# Reshaping a nanobody against RNA polymerase subunit epsilon

Target, DNA-directed RNA polymerase subunit epsilon of Streptococcus sanguinis: MIYKVFYQETKERSPRREKTRALYLEIEAANELEGRIQARKLIEENTPYNIEFIELLSDKHLEYEKESGTFELTEF

Starting nanobody: QVQLVESGGGMVQPGGSLRLSCAASGFTSITLEDHWVRRAPGKGPEWVSTISRNGKYTSYADSVEGRFTISRDNAKNTLYLQMNSLKPEDTALYYCAKEVEDESGETYVYWGQGTQVTVSS

Backbone model:
Amino acid sequence: MIYKVFYQETKERSPRREKTRALYLEIEAANELEGRIQARKLIEENTPYNIEFIELLSDKHLEYEKESGTFELTEF
Amino acid sequence: QVQLVESGGGMVQPGGSLRLSCAASGFTSITLEDHWVRRAPGKGPEWVSTISRNGKYTSYADSVEGRFTISRDNAKNTLYLQMNSLKPEDTALYYCAKEVEDESGETYVYWGQGTQVTVSS
Repeated sequence: MIYKVFYQETKERSPRREKTRALYLEIEAANELEGRIQARKLIEENTPYNIEFIELLSDKHLEYEKESGTFELTEF
Repeated sequence: QVQLVESGGGMVQPGGSLRLSCAASGFTSITLEDHWVRRAPGKGPEWVSTISRNGKYTSYADSVEGRFTISRDNAKNTLYLQMNSLKPEDTALYYCAKEVEDESGETYVYWGQGTQVTVSS
């Protein structure tokens, strides 16, 4: 399953709002919720990122993301 | 001490609507995401919808997208699922699940008891 993770880099002491970025993880899990939990753990264990949301990509949405030309899986 | 209580289930005809609620109490941990999950007779759990802690992001299973709307009221610690255009295949026990993080950074998922939704003519 492919998850799109919306995140911000760790806020500095600046009052300026951080930009939301996205990364993509491939997770093997028994179901969608278990995969979401694993994706969160993977990000928390390997990055200082502030996770805003984790979205499971359907096959159609995954194809759309790939067509944009910016899709790249993150591996840790 | 911690408690999730679902309500709003019932019997409806195909095409009908129901609104589920999930009231949370006793939580001192930080909310990460809230979920609706359903279990149809003889089947395993099926994820339905997720909402972010501030309500900014929502996500739905393909089978319910366009028909169901997840929402939350943080002042009341209550999660909602508005279900429209209900179909017989939506018949299931619906659970809310609260994903939280404790002081040590460890993630937990708490489950409610479930509320039954039955869609039949």

The site spans a target helix carrying L33, R36, I37, R40 and E44, and a sheet displaying F6, E52 and F53. All structures and binding effects here are computed, not measured.

Each variant swaps binder residues in the reference, the best design so far, and is compared with it. Numbering is sequential along each chain rather than by an antibody scheme.

## E33W

Problem: In CDR1, E33 salt-bridges target R40, touches F53 and hydrogen-bonds to the I54 backbone. Is E33W predicted to strengthen or weaken binding?

Solution: Neither, so the reference stays. The nanobody docks differently, with W33 against target H61 and Y64 and hydrogen-bonded to E65.

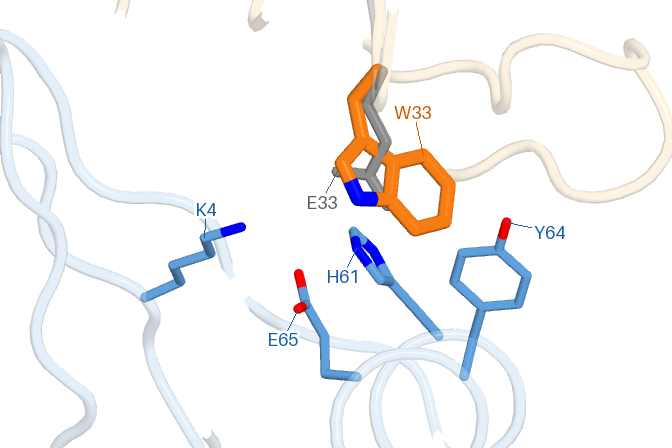
E33W (old side chain gray, new orange) near target H61, Y64 and E65 (blue), with the old binder overlaid on the new pose. In every panel, a dashed line is a polar contact in that particular model; a bond that most other predictions lack is treated as absent in the text.

## T50Y

Problem: T50 in CDR2 rests against target R36 and F53. Is T50Y predicted to improve on the reference?

Solution: No, it is a step backward. No reliable pose emerges, perhaps because this spot suits threonine's particular size and polarity.

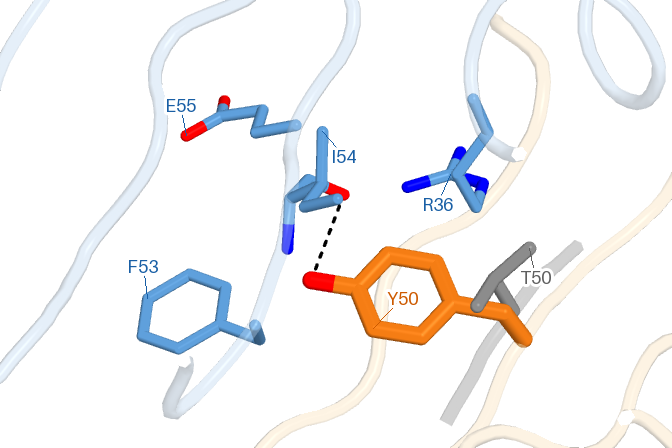
T50Y beside target R36 and F53.

## K56H

Problem: K56 in CDR2 puts a positive charge near target R17. Is predicted binding lower or higher after K56H?

Solution: Essentially the same, so K56 stays. H56 only grazes R17, while binder W47 gains contacts with target E32, L33 and R36. The repulsion apparently costs little.

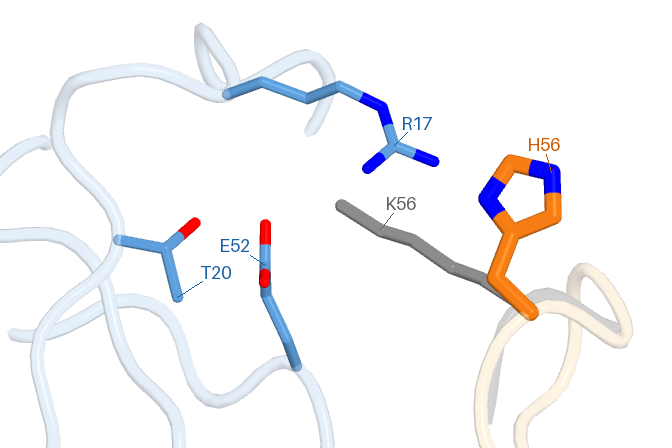
K56H near target R17, T20 and E52.

## E33Q+I51K+V109I

Problem: Binder E33 pairs with target R40, I51 in CDR2 brushes target F53, and V109 in CDR3 meets target I37. What is the predicted outcome of E33Q+I51K+V109I?

Solution: A reduction in binding. The pose is too uncertain to explain the loss, and no single swap can be blamed.

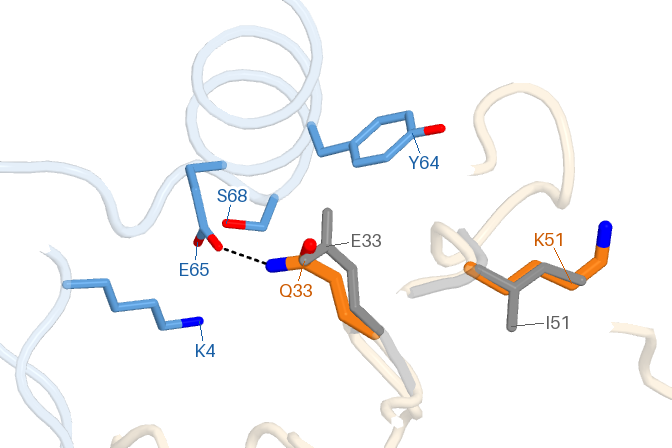
E33Q and I51K near target K4, Y64 and E65, with the old binder overlaid on the new pose.

## T107N

Problem: T107 in CDR3 scarcely reaches target R40. Is T107N predicted to strengthen or weaken binding?

Solution: It is predicted to strengthen it slightly, and the variant becomes the reference. N107 hydrogen-bonds to target E44, probably because its amide reaches farther than threonine's hydroxyl.

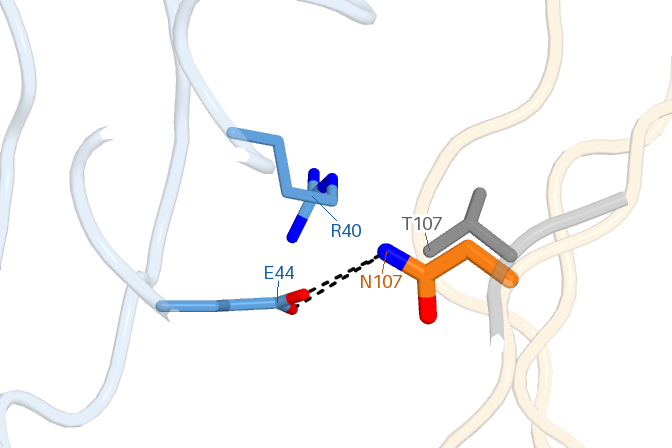
T107N with target R40 and E44.

## T50V

Problem: Binder T50 lies against target F53. Is T50V expected to beat the reference?

Solution: No, it falls behind, without a dependable pose. Valine is about threonine's size, which suggests that the hydroxyl matters.

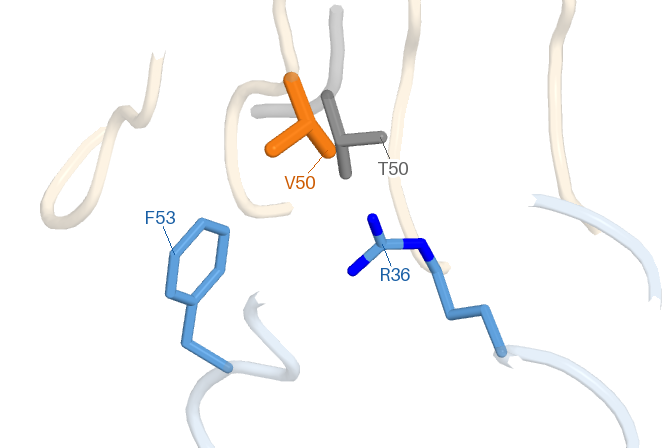
T50V beside target R36 and F53.

## T50R

Problem: T50R puts a long, positive side chain in place of the threonine touching target F53. Is predicted binding lower or higher?

Solution: Much lower. The pose is uncertain, but arginine may crowd the spot and repel target R36.

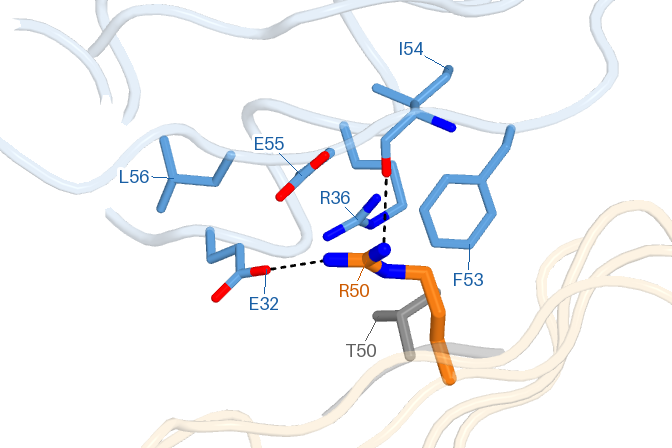
T50R among target E32, R36, F53 and E55.

## E33S+Y57R

Problem: Binder E33 pairs with target R40. Y57 in CDR2 contacts target F6, E52 and F53, hydrogen-bonding to E52. What is the predicted outcome of E33S+Y57R?

Solution: No meaningful shift, so the reference stands. S33 hydrogen-bonds to target R36, while R57 keeps tyrosine's neighbours and salt-bridges E52. The swaps may be individually neutral or may offset each other.

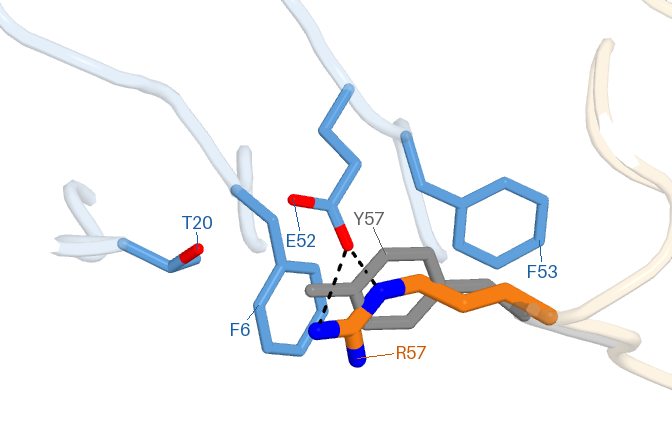
Y57R with target F6, E52 and F53.

## E33S+R53S+N107I

Problem: Binder E33 salt-bridges target R40, R53 in CDR2 hydrogen-bonds to the target's I51 backbone, and binder N107 to target E44. Is E33S+R53S+N107I predicted to strengthen or weaken binding?

Solution: Predicted binding strengthens slightly, and all three swaps carry forward. S33 hydrogen-bonds to target R36, S53 has no stable partner, and I107 lies against target R40 and K41. Binder D62 adds a hydrogen bond to target S58. Isoleucine may suit the hydrocarbon stems of R40 and K41, though its contribution is not isolated.

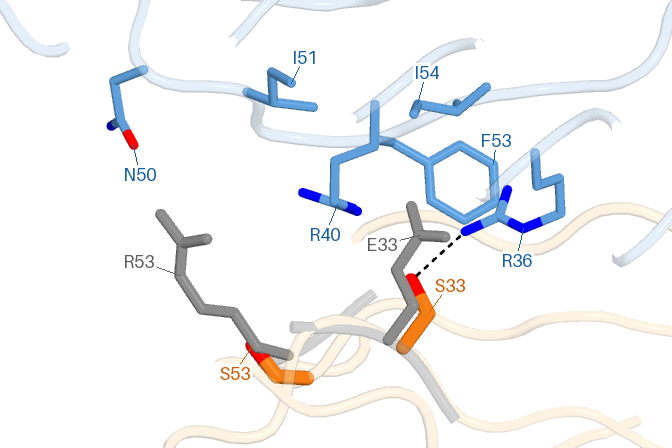
E33S and R53S with target R36, R40, I51 and F53.

## T50D

Problem: Binder T50 still meets target F53. Is T50D, which adds a negative charge, a predicted improvement?

Solution: No, it is a large step backward, with no trustworthy pose. Burying either charge here is probably costly.

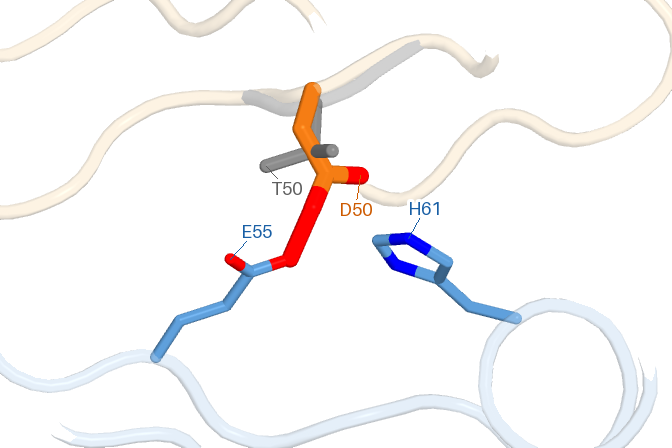
T50D near target E55 and H61, with the old binder overlaid on the new pose.

## K56R+Y57R

Problem: Binder K56 skims target E52, while Y57 sits against target F6, E52 and F53. Is predicted binding lower or higher after K56R+Y57R?

Solution: Neither, and both swaps are dropped. R56 finds no lasting contact, and R57 salt-bridges E52. Elsewhere, binder E101 pairs with target R13 and binder I107 reaches target I37, but binder W47 loses target L56. Added salt bridges may merely repay the cost of shedding water.

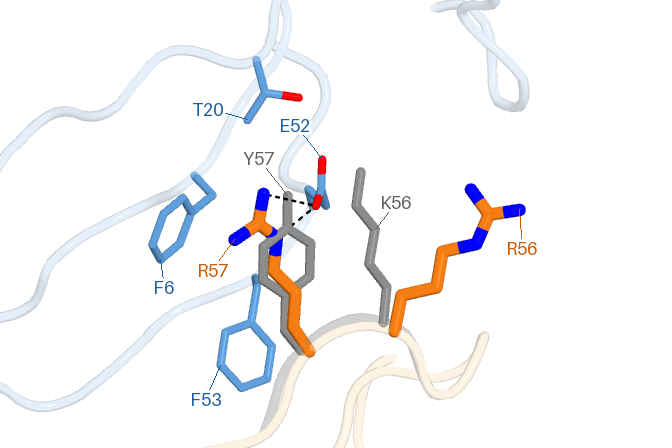
K56R+Y57R near target F6, T20, E52 and F53.

## T58Y+I107Y

Problem: T58 in CDR2 grazes target F53, and binder I107 leans on target R40 and K41. What is the predicted outcome of T58Y+I107Y?

Solution: A large improvement, giving a new reference. Y107 spans target I37, R40 and K41 and hydrogen-bonds to E44, whereas Y58 hardly touches F53. Binder D62 and E99 gain packing with target K60 and I37, respectively. By combining a broad ring with a polar tip, Y107 is the likelier contributor, but the swaps are not tested separately.

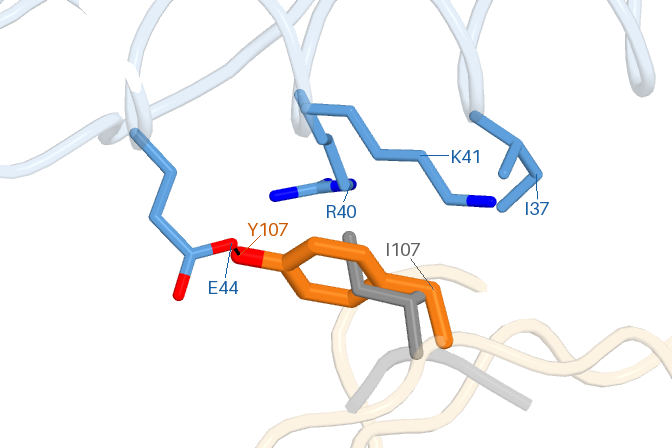
I107Y with target I37, R40, K41 and E44.

## G105H

Problem: G105 in CDR3 lightly touches target E44. Is G105H predicted to strengthen or weaken binding?

Solution: Neither, so G105 stays. H105 also just brushes E44, suggesting a peripheral position. Binder D62 and E65 gain hydrogen bonds to the target's K60 backbone and H61, while binder K56 nears the like-charged target R17.

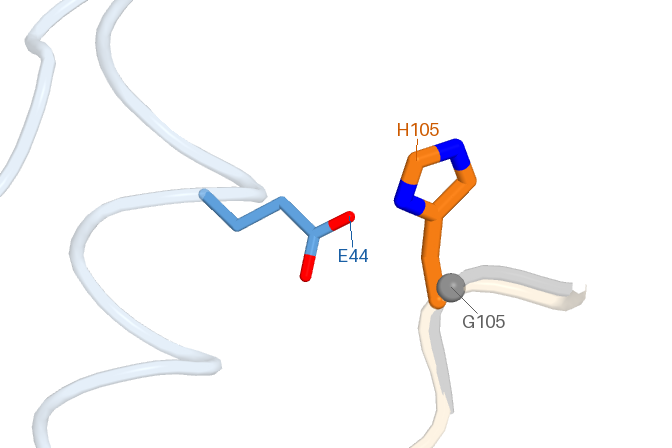
G105H beside target E44.

## L32I+S33F+N54D

Problem: In CDR1, L32 rests on target R40 and S33 hydrogen-bonds to target R36. N54 in CDR2 has no consistent contact. Is L32I+S33F+N54D predicted to improve on the reference?

Solution: No, it is far worse. The pose changes: I32 loses contact, F33 meets target H61, Y64 and E65, and D54 grazes Y64. An aromatic at 33 may encourage the move, but E33W relocates without a predicted penalty, so that alone does not explain the loss.

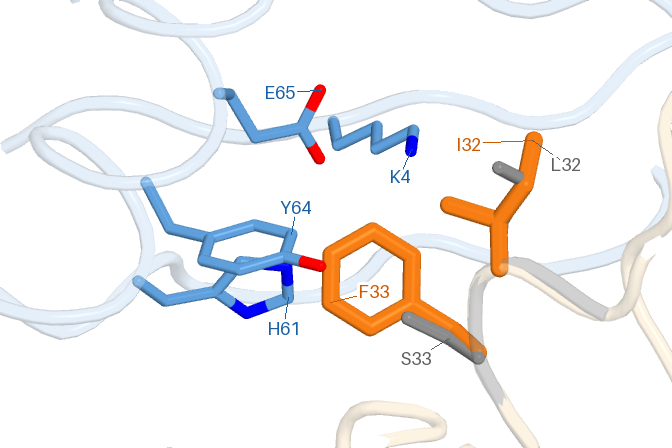
L32I and S33F near target H61, Y64 and E65, with the old binder overlaid on the new pose.

## What the target wants

The best design carries E33S+R53S+T58Y+T107Y. It is predicted to bind far better than the start, with moderate confidence in the modelled interface.

Final sequence: QVQLVESGGGMVQPGGSLRLSCAASGFTSITLSDHWVRRAPGKGPEWVSTISSNGKYYSYADSVEGRFTISRDNAKNTLYLQMNSLKPEDTALYYCAKEVEDESGEYYVYWGQGTQVTVSS

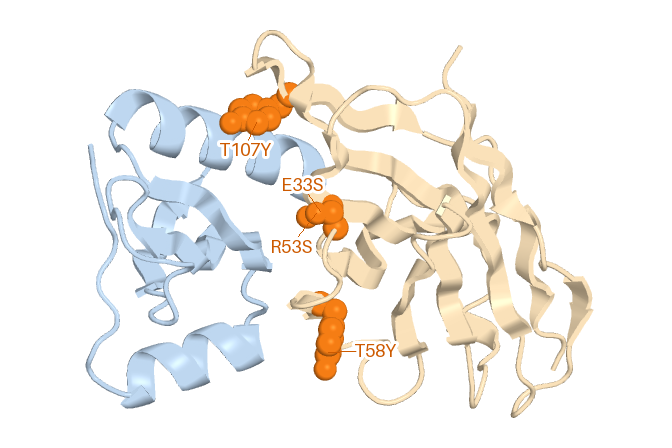
The final complex, with the target pale blue, the binder pale orange and changed side chains as orange spheres.

Along the target helix, the predictions favor a side chain at binder position 107 that both packs and hydrogen-bonds, as tyrosine does in the design that also carries Y58. Acidic binder E99 pairs with target R36 and R40, and small, polar S33 bonds to R36. Binder L32, H35, V109 and W111 supply further packing.

Over the sheet, the predictions favor keeping small, neutral, hydroxyl-bearing T50 against target F53, accompanied by binder S52 and Y57, though arginine appears tolerated at 57. Framework W47 and D62 extend the interface.

The predictions argue against tyrosine, valine and especially charged residues at binder position 50. They also suggest caution with aromatics at 33, which accompany a different pose.